Q: The target is protein NATD1 from Bursaphelenchus xylophilus.

Target sequence: MLFQNCLLLVSKALVAKIELITVEMTSRIQHCAKSMQFFVNLKNGQKAVLDYKIKEGNILDMKHTFVPPEGRGQGLAEELVREGFQFAKSNKFQVYPTCSYVQRYAKEIATPEEQSLISKMWNKASL

Starting nanobody, with both chains numbered sequentially: EVQLVESGGGLVQAGGSLRLSCVASGITVSESYMAWYRQPPGNERDWVATIYDDKIYYADSVKGRFTVSRDNAKNTLYLQMNSLEPEDTATYYCWDHFEQIWGQGTLVTVSS

Predicted complex (target, then binder):
Amino acid sequence: MLFQNCLLLVSKALVAKIELITVEMTSRIQHCAKSMQFFVNLKNGQKAVLDYKIKEGNILDMKHTFVPPEGRGQGLAEELVREGFQFAKSNKFQVYPTCSYVQRYAKEIATPEEQSLISKMWNKASL
Amino acid sequence: EVQLVESGGGLVQAGGSLRLSCVASGITVSESYMAWYRQPPGNERDWVATIYDDKIYYADSVKGRFTVSRDNAKNTLYLQMNSLEPEDTATYYCWDHFEQIWGQGTLVTVSS
Repeated sequence: MLFQNCLLLVSKALVAKIELITVEMTSRIQHCAKSMQFFVNLKNGQKAVLDYKIKEGNILDMKHTFVPPEGRGQGLAEELVREGFQFAKSNKFQVYPTCSYVQRYAKEIATPEEQSLISKMWNKASL
Repeated sequence: EVQLVESGGGLVQAGGSLRLSCVASGITVSESYMAWYRQPPGNERDWVATIYDDKIYYADSVKGRFTVSRDNAKNTLYLQMNSLEPEDTATYYCWDHFEQIWGQGTLVTVSS
């Protein structure tokens, strides 16, 4: 039985099956916990990604967001970051928005609930 | 199939000690990103401690009183809880990040 795993590109059938299950269970955002990445596979084989690290045991450091040109204009960066915040909420992480896009998301898009997850360390450092 | 099974909870008087166990199957504890959480009655689940890459981190509320360790031969993660306070009363869960799985939890009740 297949379960949520990191895509190691071991077979085309496994990749297709994982994507199908992920779309049914969540929006189009997939999560590989082993590589610490949220992603969406694009038609050209590239990925839109949000890379994170976990620091200090409970800080989700959102380090890098990238949407290839083919994926732009579809709200993918926003969806990736929103999924990252939902993950942080579910696991009681604080969010540290190292990525400049995530900083903009936090200021311009984030809900009050999402803003409450921003690490106090970030708030003090950003002054 | 990956499973995490906590045990060792019970009733203890304030100032006492307990050791919780989390026995893992389907993963290797020494290679995993694992954590302890707790859920006080009527409250949300709170982070307690994390172990990964030979580093251990603790929430401020338990630092100095709780110790995480593991036994690789038994594939078991431990939480040694000393100087227990009534505020430590909760259901304690172990968690594995890589598999995104929780255990069933073990109840700790600290009486005054």

A: The structures and the direction of every binding change are computed predictions, and none is confirmed by measurement.

Q: The first edit is T50H, in the binder's CDR2. Thr50 rests against the target's Gly57 and hydrogen bonds to its backbone. What does histidine do there?

A: It is expected to hurt badly, and the starting design remains the parent. The variant has no reliable docked arrangement. Glycine lets a partner come very close to the backbone, so a ring probably cannot fit where the short threonine does.

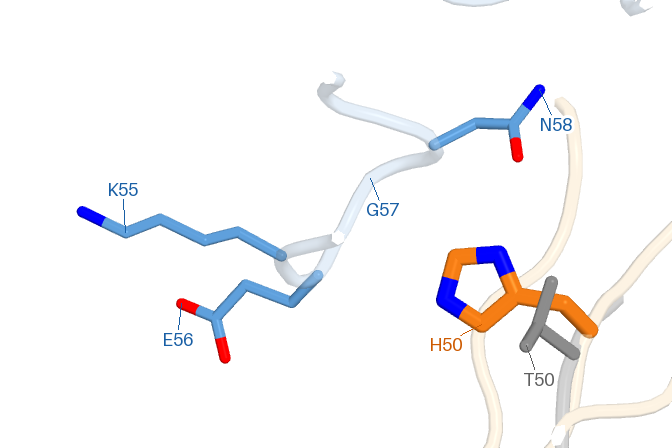
T50H near the target's Lys55, Glu56, Gly57 and Asn58, with the old side chain gray, the new one orange and target residues blue. Dashes in these pictures mark polar contacts in a single prediction; the text counts only contacts that most of the models share.

Q: In CDR1, the binder's Tyr33 lies against the target's Met36 and Ile54. How does Y33W fare?

A: It ranks far worse than the parent. How it would sit on the target is uncertain. Tryptophan is hydrophobic enough for those two neighbors, but its double ring may be too bulky for the space.

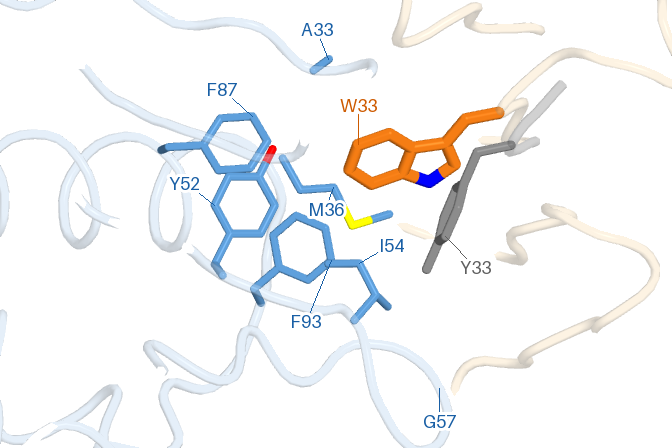
Y33W with the target's Ala33, Met36, Tyr52, Ile54, Gly57, Phe87 and Phe93.

Q: The binder's Tyr57, in CDR2, covers the target's Glu56 and Gly57. What about Y57F, which removes its hydroxyl?

A: The predicted effect is about neutral, so the parent keeps tyrosine. Phenylalanine touches the same two target residues, which suggests that the ring does the work by lying against this loop, and the hydroxyl adds little.

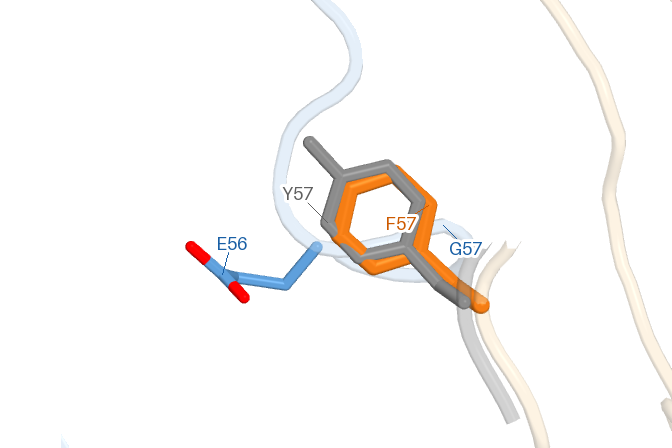
Y57F beside the target's Glu56 and Gly57.

Q: T50D puts aspartate in place of the threonine that bonds to the target's Gly57 backbone. What happens?

A: This design comes out far behind in the prediction, with no dependable model of the complex. Aspartate is small, but it is costly to bury its charge, and it normally cannot donate a hydrogen bond. Together with the histidine result, this suggests a need for something both compact and neutral.

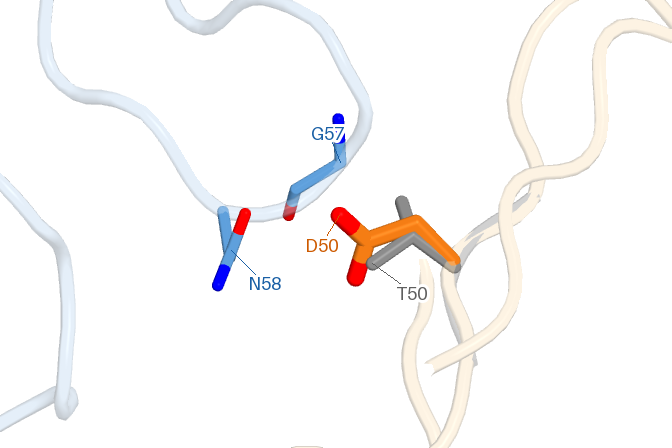
T50D laid onto the parent's pose, with the target's Gly57 and Asn58.

Q: Y57R trades the ring over the target's Glu56 and Gly57 for a positive side chain. How does that compare?

A: It is a much poorer predicted binder than the parent, and its placement is unresolved. Arginine could in principle pair with Glu56, but that possibility apparently does not make up for losing the aromatic ring.

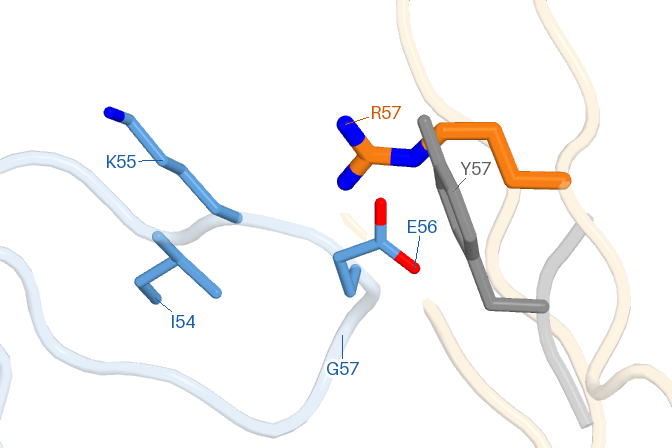
Y57R with the target's Ile54, Lys55, Glu56 and Gly57.

Q: In CDR3, the binder's His97 touches the target's Ala33, Tyr52, Ile54 and Phe87, and hydrogen bonds to Tyr52 and the Ala33 backbone. What does H97N do?

A: The predicted effect is strongly negative. No convincing binding mode emerges. Asparagine can mimic some of histidine's hydrogen bonding, but it likely leaves this largely hydrophobic pocket underfilled.

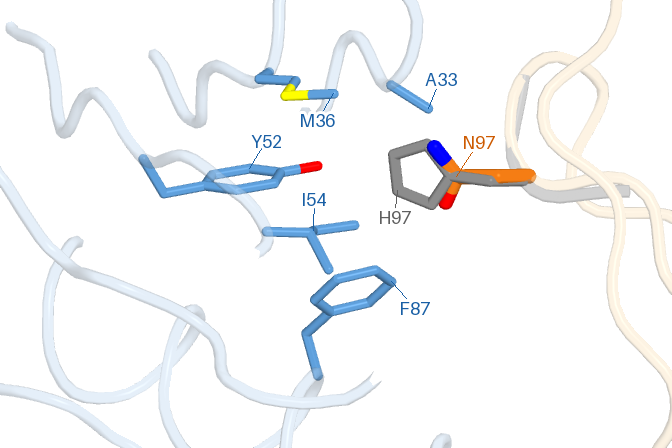
H97N among the target's Ala33, Met36, Tyr52, Ile54 and Phe87.

Q: The binder's Thr28, in CDR1, has no consistent contact with the target. What is the outcome of T28I?

A: It ranks about level with the parent and is not carried forward. Isoleucine makes no lasting contact either, so the added hydrophobic surface presumably has nothing on the target to cover.

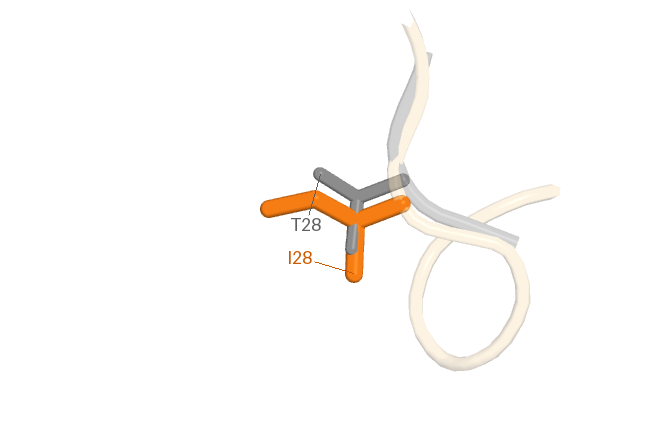
T28I, with no target residue close enough to be drawn.

Q: Y57K places lysine where the binder's tyrosine meets the target's Glu56 and Gly57. How does it do?

A: It is expected to hurt severely, and the complex cannot be modelled with confidence. With phenylalanine tolerated and both basic residues far behind, the likely requirement is a flat ring, which a flexible charged chain cannot replace even beside a glutamate.

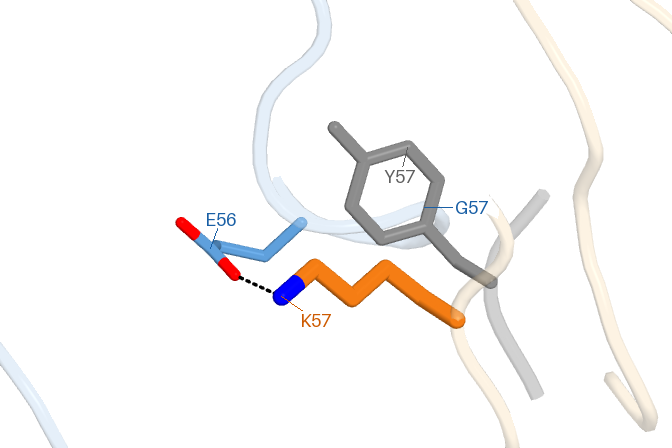
Y57K next to the target's Glu56 and Gly57.

Q: Y33R replaces the tyrosine resting on the target's Met36 and Ile54 with arginine. What is the prediction?

A: The design ranks much worse, and no trustworthy pose is found. Methionine and isoleucine offer a nonpolar surface with nothing to balance a charge, which probably makes it a poor home for arginine.

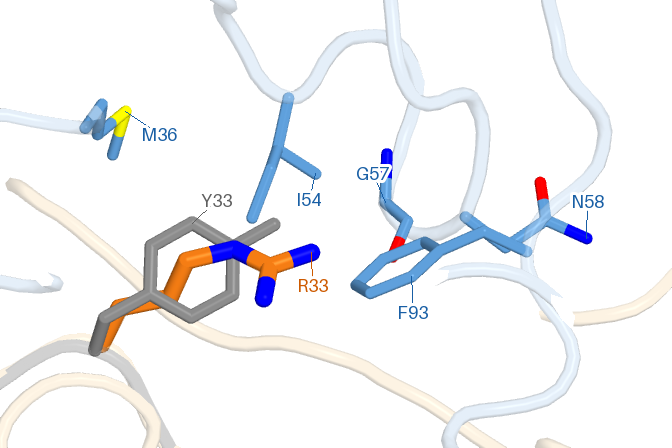
Y33R laid onto the parent's pose, with the target's Met36, Ile54, Gly57, Asn58 and Phe93.

Q: And Y33K, with the slimmer lysine taking over tyrosine's place on the target's Met36 and Ile54?

A: It comes out far behind the parent in the prediction. Its docking is also uncertain. Lysine's hydrocarbon stem could lie along the patch, but its charged tip likely meets the same difficulty as arginine's.

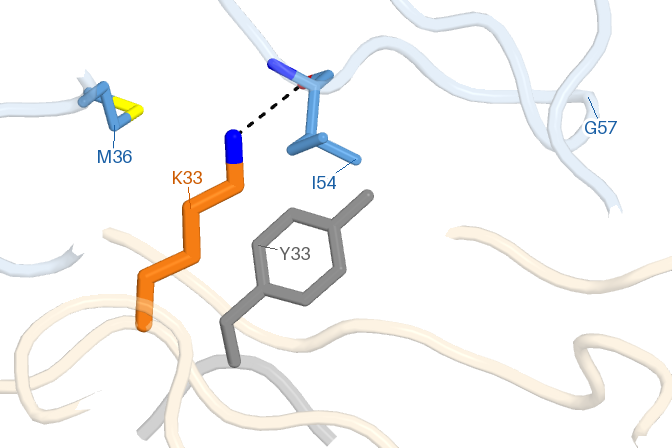
Y33K near the target's Met36, Ile54 and Gly57.

Q: H97S puts serine where histidine contacts the target's Ala33, Tyr52, Ile54 and Phe87 and forms its hydrogen bonds. What follows?

A: The result is a far poorer predicted binder, without a well-defined position on the target. Serine would leave even more of the pocket empty than asparagine. The ability to hydrogen bond does not seem to be enough here.

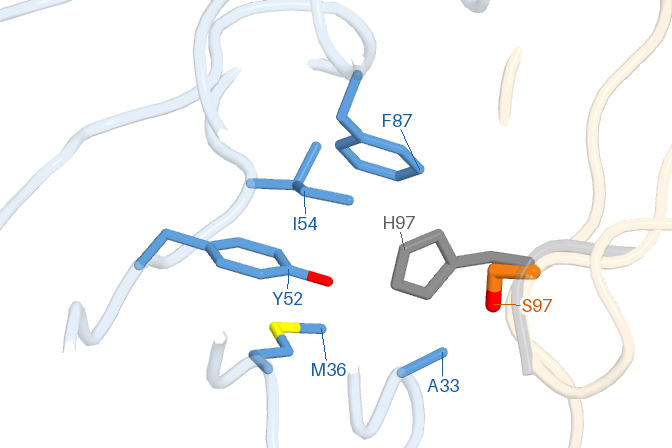
H97S laid onto the parent's pose, with the target's Ala33, Met36, Tyr52, Ile54 and Phe87.

Q: The binder's Phe98, in CDR3, leans on the target's Lys34. How does F98M turn out?

A: The predicted effect is negative, so phenylalanine stays. Methionine still touches Lys34, and the binder's Trp95 gains contact with the target's Phe93. However, the binder's His97 loses the target's Phe87, and its Gln100 loses Ala33. The rigid ring may help hold CDR3 in place better than a flexible chain does.

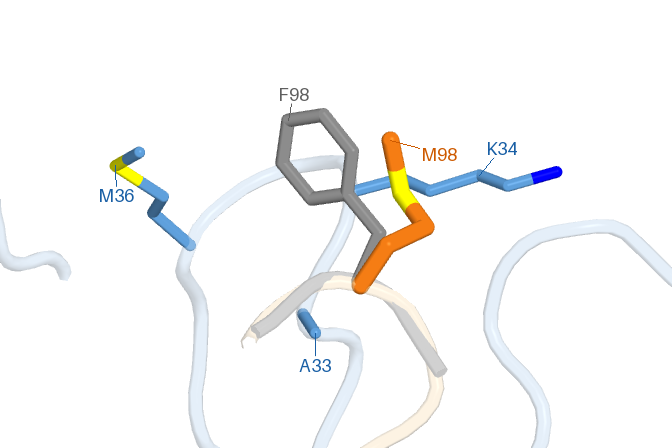
F98M with the target's Ala33, Lys34 and Met36.

Q: H97F swaps in phenylalanine for the histidine that sits among the target's Ala33, Tyr52, Ile54 and Phe87, bonded to Tyr52 and the Ala33 backbone. How does it rank?

A: It ranks better and becomes the new parent. Phe97 gives up the hydrogen bonds, but keeps all those neighbors and also reaches the target's Phe93. The binder's Trp95 now touches the target's Asn91 and Phe93, while its Gln100 loses Ala33.

Filling this pocket with a nonpolar ring apparently matters more than hydrogen bonding, which also fits the asparagine and serine results.

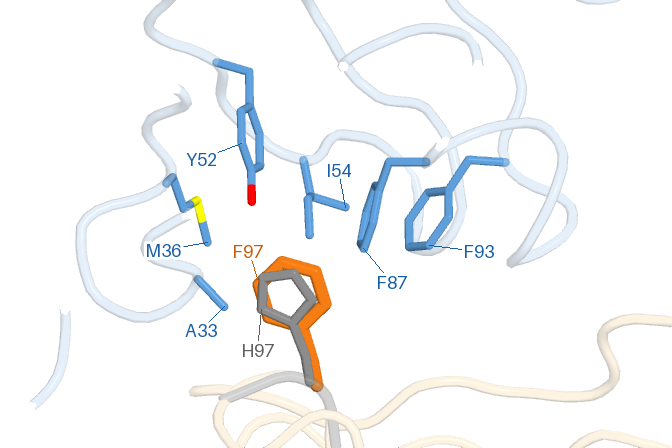
H97F among the target's Ala33, Met36, Tyr52, Ile54, Phe87 and Phe93.

Q: On that parent, D54E lengthens a CDR2 aspartate that makes no regular contact with the target. What is its effect?

A: The prediction is essentially unchanged, and the edit is not kept. Glutamate has the same charge and does not engage the target either, so the interface probably sees little difference.

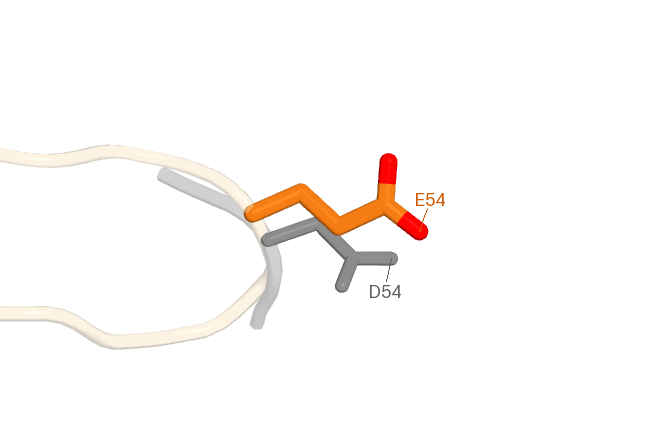
D54E, with no target residue near enough to be shown.

Q: In the parent carrying H97F, the binder's Tyr33 touches the target's Met36 and Ile54 and also hydrogen bonds to the Gly57 backbone. What does Y33N do?

A: It is expected to hurt greatly, and no credible complex is predicted. Asparagine avoids a charge, but it is short and polar, so it probably covers the hydrophobic patch poorly.

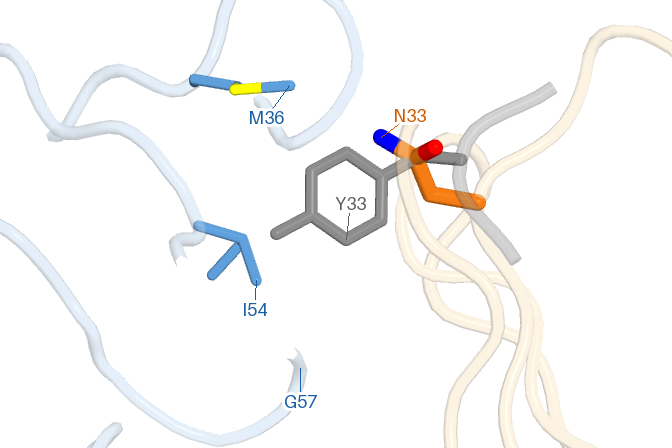
Y33N beside the target's Met36, Ile54 and Gly57.

Q: Y33L puts leucine in place of that tyrosine, with its contacts to the target's Met36 and Ile54 and its bond to the Gly57 backbone. How does it compare?

A: It comes out ahead in the prediction and becomes the parent. Leu33 touches only Ile54, so the contacts alone do not explain the gain. One possibility is that a medium-sized nonpolar side chain lets the surrounding residues settle more closely. That would be consistent with the poor results for bulky tryptophan, polar asparagine and the two charged residues.

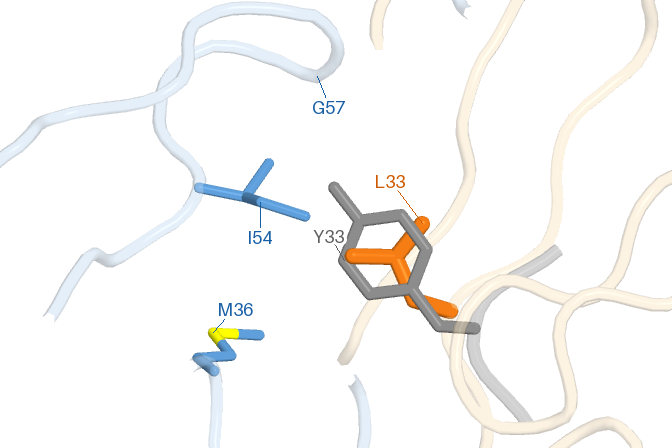
Y33L near the target's Met36, Ile54 and Gly57.

Q: Which design is best overall?

A: The one carrying H97F+Y33L. It is a far better predicted binder than the starting design, and its interface is modelled with confidence.

Final sequence: EVQLVESGGGLVQAGGSLRLSCVASGITVSESLMAWYRQPPGNERDWVATIYDDKIYYADSVKGRFTVSRDNAKNTLYLQMNSLEPEDTATYYCWDFFEQIWGQGTLVTVSS

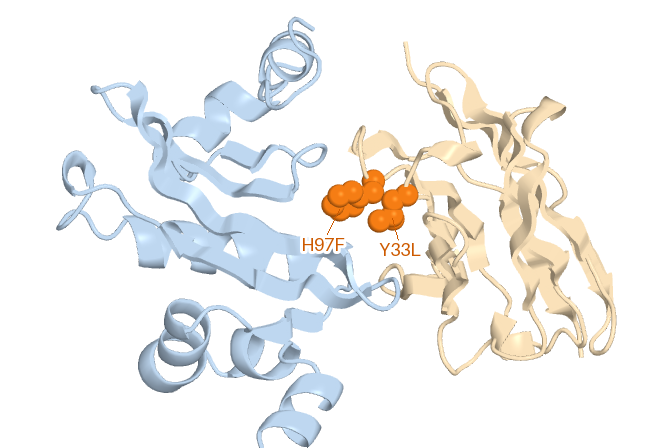
The whole final complex, with the target pale blue, the binder pale orange and the side chains that differ from the start as orange spheres.

Q: What does this target want from a binder?

A: The predictions favor nonpolar side chains of the right size at the center. Binder position 97 does best with phenylalanine, which in the final design contacts the target's Ala33, Met36, Tyr52, Ile54, Phe87 and Phe93. Position 33 does best with leucine against Ile54, though leucine is tested only alongside Phe97. At position 98, next to the target's Lys34 and Met36, phenylalanine is preferred to methionine.

Along the target's Glu56 and Gly57 loop, the predictions favor compact, neutral threonine at binder position 50 and an aromatic ring at 57, either tyrosine or phenylalanine.

Other binder residues complete the modelled interface, although no edit tests them. Tyr37 hydrogen bonds to the target's Asn91 backbone, and Glu44 and Glu99 form salt bridges with Lys92 and Lys34, respectively. Trp47 lies against the target's Gly57 and Asn58, Trp95 against Asn91 and Phe93, and Gln100 against Phe87.

The predictions argue against positive charges at binder positions 33 and 57, small polar residues at 33 and 97, tryptophan at 33, and histidine or aspartate at 50. The edits at 28 and 54, which lack stable contact with the target, offer no predicted gain.